Mutating an antibody Fv against a DUF3127 domain-containing protein

The target was a DUF3127 domain-containing protein: MSLEMKGKLVKVLDLQSGTSKAGKQWVKQSFVIDTGGQYNSELCFNLFGQDKVDLLRDVTIGDEVTVLFNLSSREYKGNYYTSADAWKFKQSKEEKLDSFDNAFGDESPF

The starting antibody, numbered sequentially along its heavy (H:) and light (L:) chains, was: VH: EVQLQQSGAELVKPGASVKLSCTASGFTITEYSMHWVKQRPEQGLEWIGRINLEEGRIRYDPKFQGKATITADTSSNSAYLQVSSLTSEDTAVYYCARSPPYSKIMNYWGQGTSVTVSS VL: DIQMTQTTSSLSASLGDRVTISCRASQDVVGVLNWYQQKPDGTVKLLIYYTILLQSGVPSRFSGSGSGTDYSLTISNLEQEDVATYFCQQILQPPLTFGGGTKLEIK

The predicted pose of the binder on its target:
Amino acid sequence: MSLEMKGKLVKVLDLQSGTSKAGKQWVKQSFVIDTGGQYNSELCFNLFGQDKVDLLRDVTIGDEVTVLFNLSSREYKGNYYTSADAWKFKQSKEEKLDSFDNAFGDESPF
Amino acid sequence: EVQLQQSGAELVKPGASVKLSCTASGFTITEYSMHWVKQRPEQGLEWIGRINLEEGRIRYDPKFQGKATITADTSSNSAYLQVSSLTSEDTAVYYCARSPPYSKIMNYWGQGTSVTVSS
Amino acid sequence: DIQMTQTTSSLSASLGDRVTISCRASQDVVGVLNWYQQKPDGTVKLLIYYTILLQSGVPSRFSGSGSGTDYSLTISNLEQEDVATYFCQQILQPPLTFGGGTKLEIK
């Protein structure tokens, strides 16, 4: 079962990027949604890698979205730190292609 | 090798429509997004819109809504731009460009098609 | 809409020079900004994406920098083939607006 959270995109954080010592380019970007809850209603998600960061380009601040994510924690000096790592968005506001097969030209009886 | 080959120059009259083509080789357009960009003489670039063929979604700049129509034909591996109700302001070079489906990083461009609207 | 401004419309420099081209956004674009080169024959190529990442096949003399609303493209050791018009573009949100362009010429 995938983890999902619905909310409004309220903030996009600065894109981080660089080149590793092995010469590989990396990119990361975090974003914040507001779930509308009573307390601490904002959630910050991370996108790691270009293919995940690229997904955010289809989302505009103010959009209602459903975020699909994974949770993980790592230990550091006896404390556990949890991240929410997004891997997909669901939204339905964009116009879909009316008909893929209608690209055959101008001749249509109907 | 990735290439986008655009159709030839057009000379058209005001009020008419024109349909420009952009044929891809070296990749399959269904795995990408195809963008259209307008450049009027001595002016900058204007993004018209894109078609995401992986999910079948189209998005336009609102100022081109109703003026421009983006379509595609997977069997010919081609994208199209139709510009309607032509006026002198539509005289421009029109580029197609490819990006990964969601990134909008337009990493390959066609050579451009010149459209001249004259009476 | 996010407006992108390149206040310098043309620029002259000598071979071997270091050249910096500026781009300003009307609001924070959080590093989601690309640079393109348009040669005099009309050919357009992506140079830099996400502010600093170099597109494959682009010479390392090109580099990008910036944050917030202010971004730059730098060309070190200018070469004759760098004669072109340079455009910034924000891709944070549609419409995916471009700057007005900066035409680079060699003295």

All structures and binding effects here were computed rather than measured, so they may be mistaken.

Step 1. L:P95T replaced a proline in CDR-L3 that had no lasting contact with the target. Predicted binding was stronger, and this variant became the template, the design on which further mutations were made. The threonine made no lasting contact either, but the antibody shifted on the target. Removing a rigid proline may have let the loop settle differently.

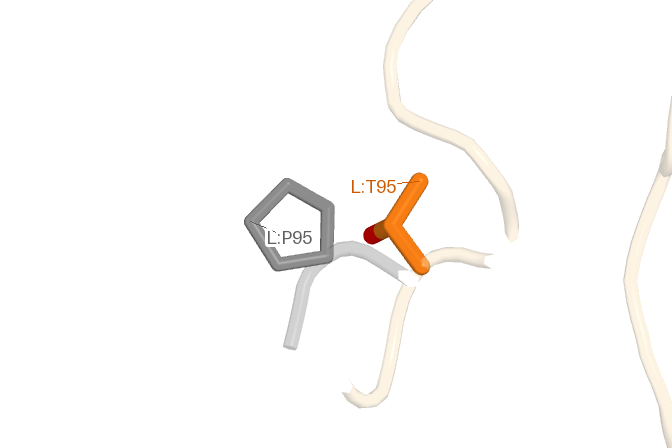
L:P95T, with the old side chain gray and the new one orange; target residues, blue in close-ups, were too distant to be drawn here. The close-ups each come from a single predicted structure, whose polar contacts are dashed; a bond that most other predictions lack is treated as absent in the text.

Step 2. In CDR-H2, H:R57I removed an arginine that only grazed the target's D58, Q91 and A103. The mutation was predicted to be deleterious and was dropped. The isoleucine found no regular partner, and the binding orientation changed. A positive charge near this acidic part of the target may have helped even without close contact.

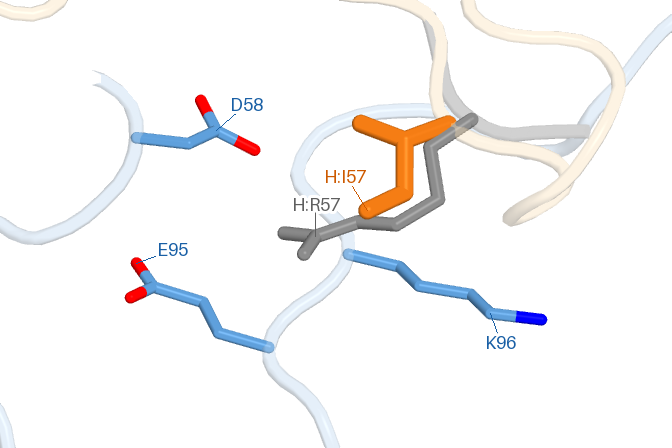
H:R57I near target D58, E95 and K96, with the old binder laid onto the new pose.

Step 3. H:S103H put a bulky ring in place of a CDR-H3 serine that rested against target D54. Predicted binding was much weaker, so the serine stayed. The variant could not be placed reliably on the target, leaving its contacts unknown. Plausibly there was too little room for histidine beside D54.

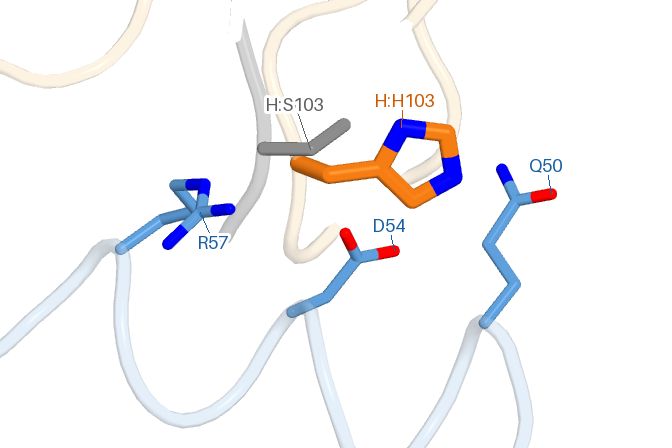
H:S103H with target Q50, D54 and R57.

Step 4. Next came L:Y50V in CDR-L2. This tyrosine lay against the target's L15 and V53 and hydrogen-bonded to its D54 and R57. The change was predicted to be severely damaging and was discarded. No trustworthy complex emerged. Tyrosine offers both a broad nonpolar face and a polar tip, and the short valine probably replaced neither.

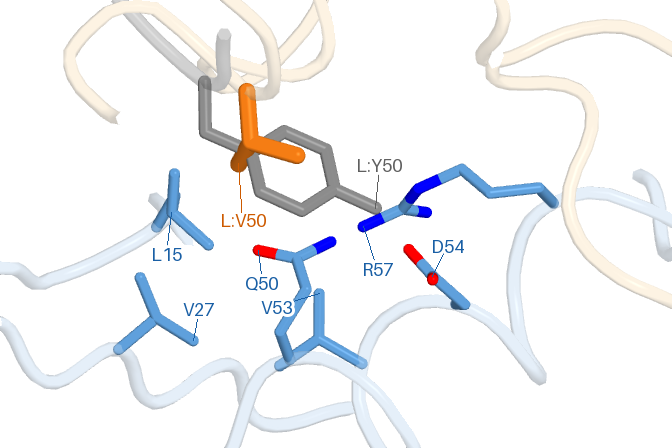
L:Y50V among target L15, V53, D54 and R57.

Step 5. H:R57W returned to the arginine that brushed target D58, Q91 and A103. Predicted binding weakened, and the template was unchanged. The tryptophan leaned on target D58, while H:K104 lost its salt bridge to that residue and settled against target R57. As with isoleucine, a hydrophobic side chain seemed a poor substitute for the charged one.

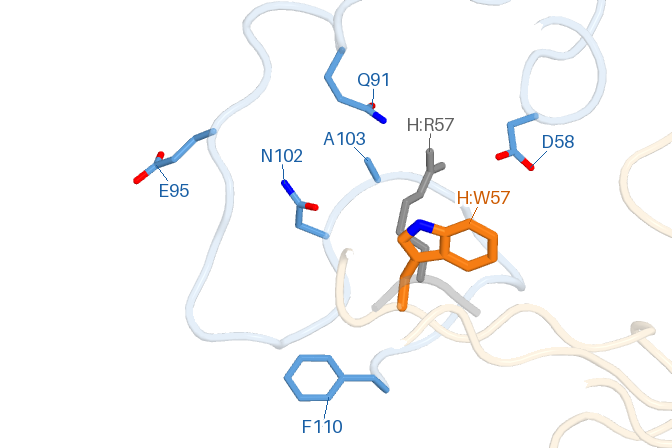
H:R57W with target D58, Q91, E95 and A103.

Step 6. One position along, H:I58R replaced an isoleucine that had no consistent target contact in the template. The mutation was predicted to be neutral and was not kept. The arginine formed a salt bridge with target D101, but the antibody moved, and H:E55 came close to the likewise negative target D58. The attraction and repulsion may have cancelled.

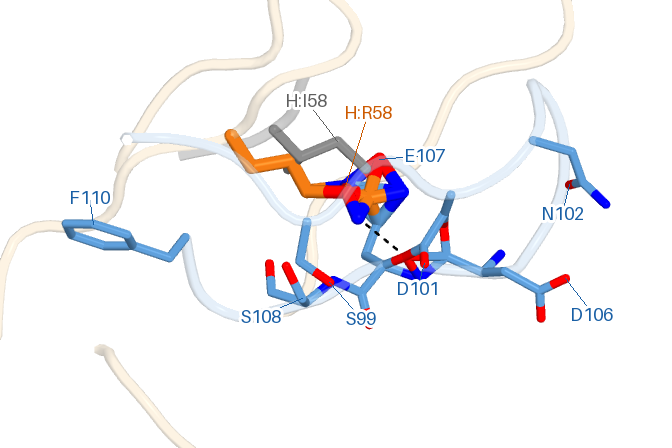
H:I58R with target S99, D101 and N102.

Step 7. L:L53F enlarged a CDR-L2 leucine that sat against target S17 and Q25. Predicted binding was about the same, and the leucine remained. Phenylalanine kept both contacts and also reached target V27, but neighbouring L:I52 lost its contact with S17. The larger ring apparently just redistributed the packing.

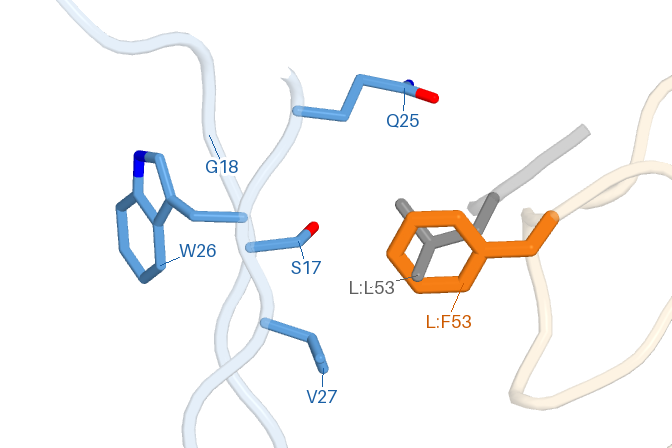
L:L53F beside target S17, Q25 and V27.

Step 8. L:L92N/L:L96F changed two CDR-L3 leucines, the first lightly touching target R57 and the second lacking a regular partner. The pair was predicted to be beneficial and entered the template. L:N92 skimmed the target's V12, R57 and V59, and L:F96 just reached its R57. Between them, L:Q93 now lay against target T60 and hydrogen-bonded to the backbone of I61, although H:E55 approached target D58. The gain may have come from repositioning the loop, but neither mutation could be credited alone.

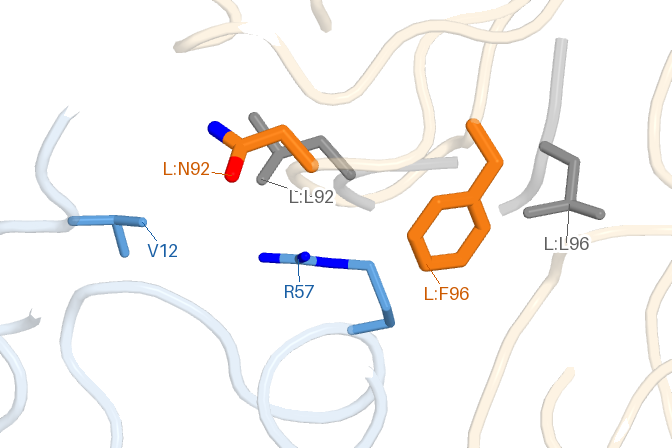
L:L92N/L:L96F with target V12 and R57.

Step 9. H:R57Q/L:V32N altered both chains. The arginine now made glancing contact with target Q91, K93 and F100, while the CDR-L1 valine nestled against target L15 and R57. Predicted binding was far weaker, and the pair was rejected. The modelled complex was too uncertain to show new contacts. Losing the charge, making a nonpolar contact polar, or both could have been responsible.

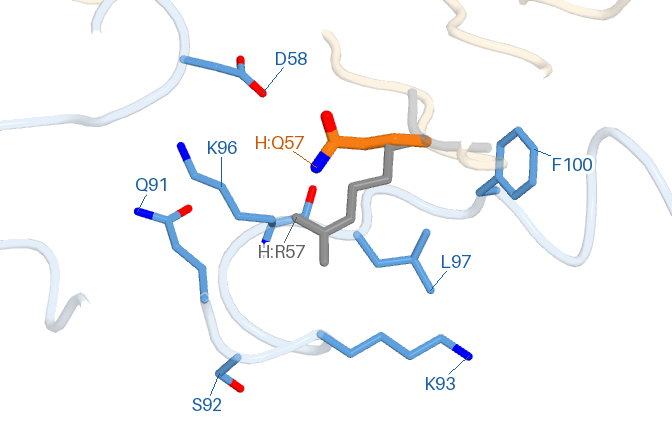
H:R57Q near target Q91, K93 and F100, with the variant laid onto the earlier design's pose.

Step 10. In CDR-H3, H:I105T replaced an isoleucine that scarcely reached target Q50 and D54. It was predicted to be tolerated, without benefit, and was not carried forward. The smaller, more polar threonine held no persistent contact, suggesting that those light touches had contributed little.

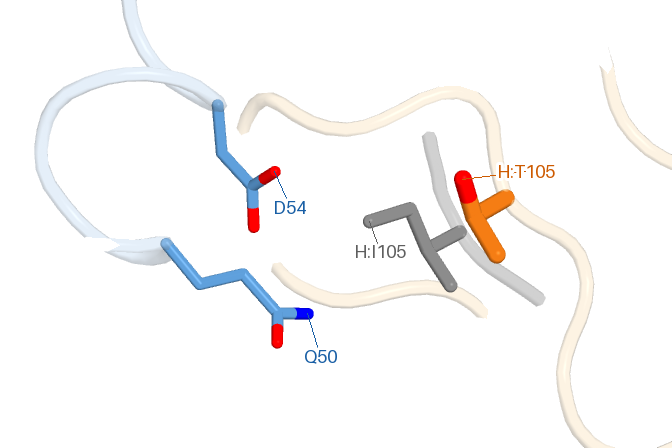
H:I105T with target Q50 and D54.

Step 11. H:Y102F removed the hydroxyl from a CDR-H3 tyrosine that rested on target L55. This was predicted to be deleterious, so tyrosine was retained. Phenylalanine still met L55 and even added packing and a backbone-to-backbone hydrogen bond with target D58. The contacts therefore did not explain the loss, though the hydroxyl seemed to matter.

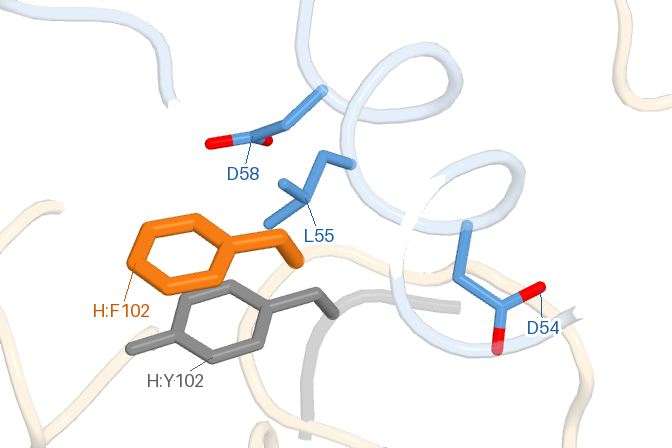
H:Y102F with target D54, L55 and D58.

Step 12. H:Y102M exchanged the same tyrosine, lying on target L55, for a flexible side chain with no ring. Much weaker predicted binding ruled it out. Methionine kept the L55 contact, but the antibody shifted, and packing against target Q50 passed from L:Y49 to L:Y50. Taken with the milder loss for phenylalanine, this suggested that a rigid aromatic ring helped hold the orientation.

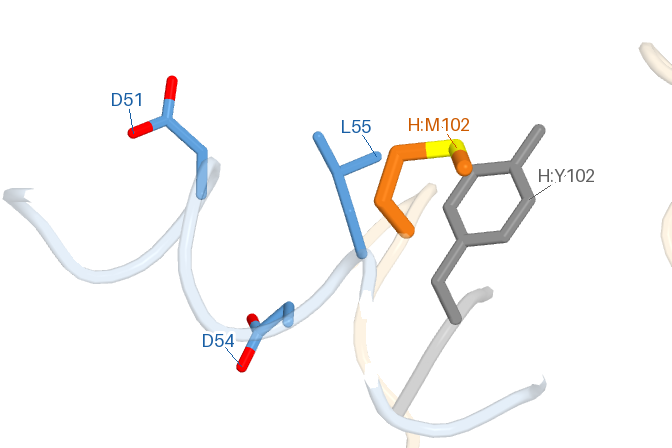
H:Y102M with target D51, D54 and L55.

Step 13. H:K104Y replaced the CDR-H3 lysine that formed a salt bridge with target D58. The mutation was predicted to be advantageous and joined the template. Tyrosine lay across target R57 and D58 and hydrogen-bonded to the latter. H:S103 also gained a hydrogen bond to target D54, while L:P94 lost contact with target T60. Broader packing on the helix, with a polar link preserved, probably outweighed the lost charge pair.

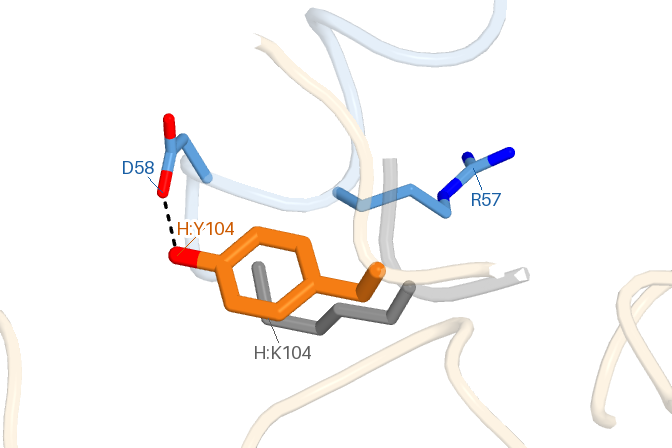
H:K104Y with target R57 and D58.

Step 14. L:G31K added a long, positive side chain at a CDR-L1 glycine that grazed target L15. Predicted binding was essentially unchanged, and the glycine stayed. The lysine only brushed target D14 and L15, forming no salt bridge, perhaps because it remained mostly in solvent. Elsewhere, H:R57 came to rest on target Q91.

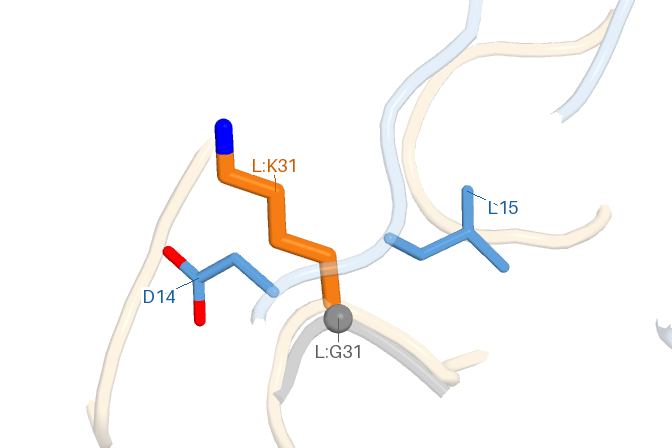
L:G31K with target D14 and L15.

Step 15. H:M34V shortened a CDR-H1 methionine with no sustained target contact. The effect was predicted to be neutral, leaving the template as it was. Valine did not engage the target either, which probably explained the result. H:R57 again settled on target Q91, to no evident advantage.

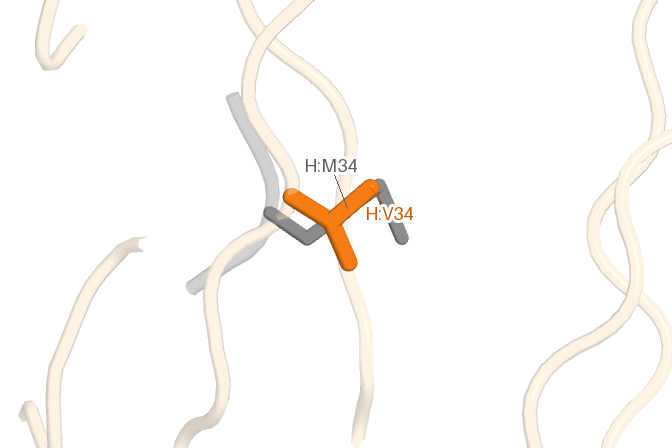
H:M34V, with no target residue near enough to be drawn.

Step 16. H:Y104E/L:L53Q replaced the tyrosine on target R57 and D58 and the leucine on target S17 and Q25. Together they were predicted to be highly damaging and were set aside. The glutamate barely reached target R57, while the glutamine contacted and hydrogen-bonded to Q25. The antibody shifted, bringing H:I51 onto target L97 and L:P94 onto T60, but H:S103 lost its hydrogen bond to target D54, and L:Y49 let go of target Q50. Swapping a ring for a negative charge near two aspartates was a likely cause, though neither mutation was tested alone.

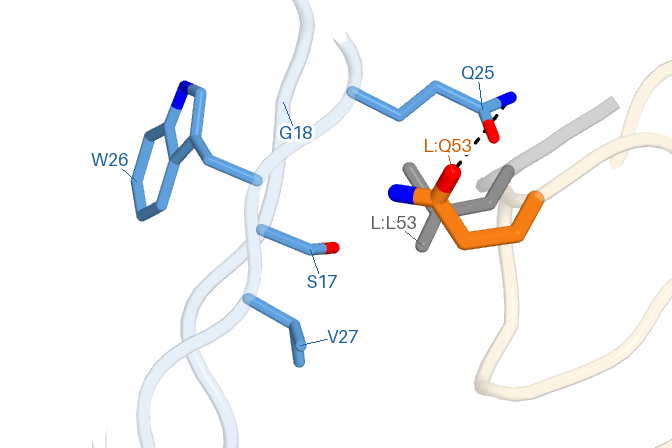
L:L53Q with target S17, Q25 and V27.

The best design was the template from step 13, carrying H:K104Y/L:L92N/L:P95T/L:L96F. Its predicted binding was far stronger than that of the starting antibody, and its interface was modelled with confidence.

Its sequence was: VH: EVQLQQSGAELVKPGASVKLSCTASGFTITEYSMHWVKQRPEQGLEWIGRINLEEGRIRYDPKFQGKATITADTSSNSAYLQVSSLTSEDTAVYYCARSPPYSYIMNYWGQGTSVTVSS VL: DIQMTQTTSSLSASLGDRVTISCRASQDVVGVLNWYQQKPDGTVKLLIYYTILLQSGVPSRFSGSGSGTDYSLTISNLEQEDVATYFCQQINQPTFTFGGGTKLEIK

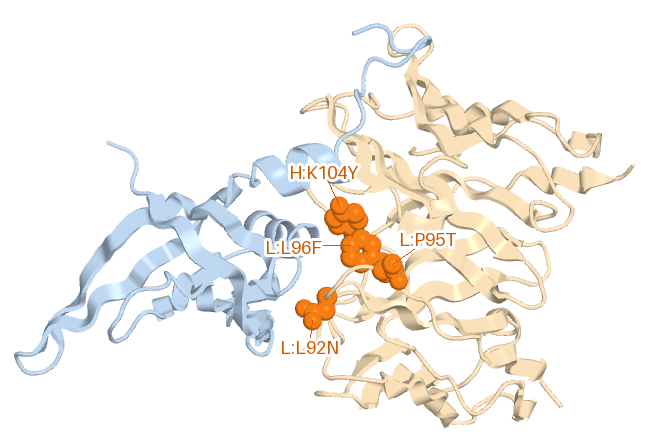
The whole final complex, with the target pale blue, the binder pale orange and the side chains that differ from the start as orange spheres.

What, then, did this target want from a binder? The predictions favored tyrosines around its helical stretch from V53 to D58, where both rings and hydroxyls could be of use: H:Y102 on L55, H:Y104 on R57 and D58, and L:Y50 on V53, D54 and nearby L15. They also favored the small, polar H:S103 beside target D54. In the final model, H:R50 and H:R59 supplied positive partners for target D58, and arginine was preferred at the peripheral H:R57.

On the light chain, the modelled interface used nonpolar side chains at L:V30 along target L13 and D14, at L:V32 and L:I91 against target R57, and at L:I52 and L:L53 against target S17. Hydrogen bonds tied L:Y49 to target Q50, and L:V30 and L:Q93 to the target backbone at L15 and I61. In CDR-L3, the predictions favored L:T95 and the L:N92/L:F96 pair, although these hardly touched the target.

The predictions argued against replacing the tyrosines around the helix, putting a bulky ring at H:S103, or making H:R57 hydrophobic. Less certainly, since they came from paired mutations, they warned against an acid at H:Y104 and a polar residue at L:V32. An added contact, even a salt bridge, was not by itself enough to strengthen predicted binding.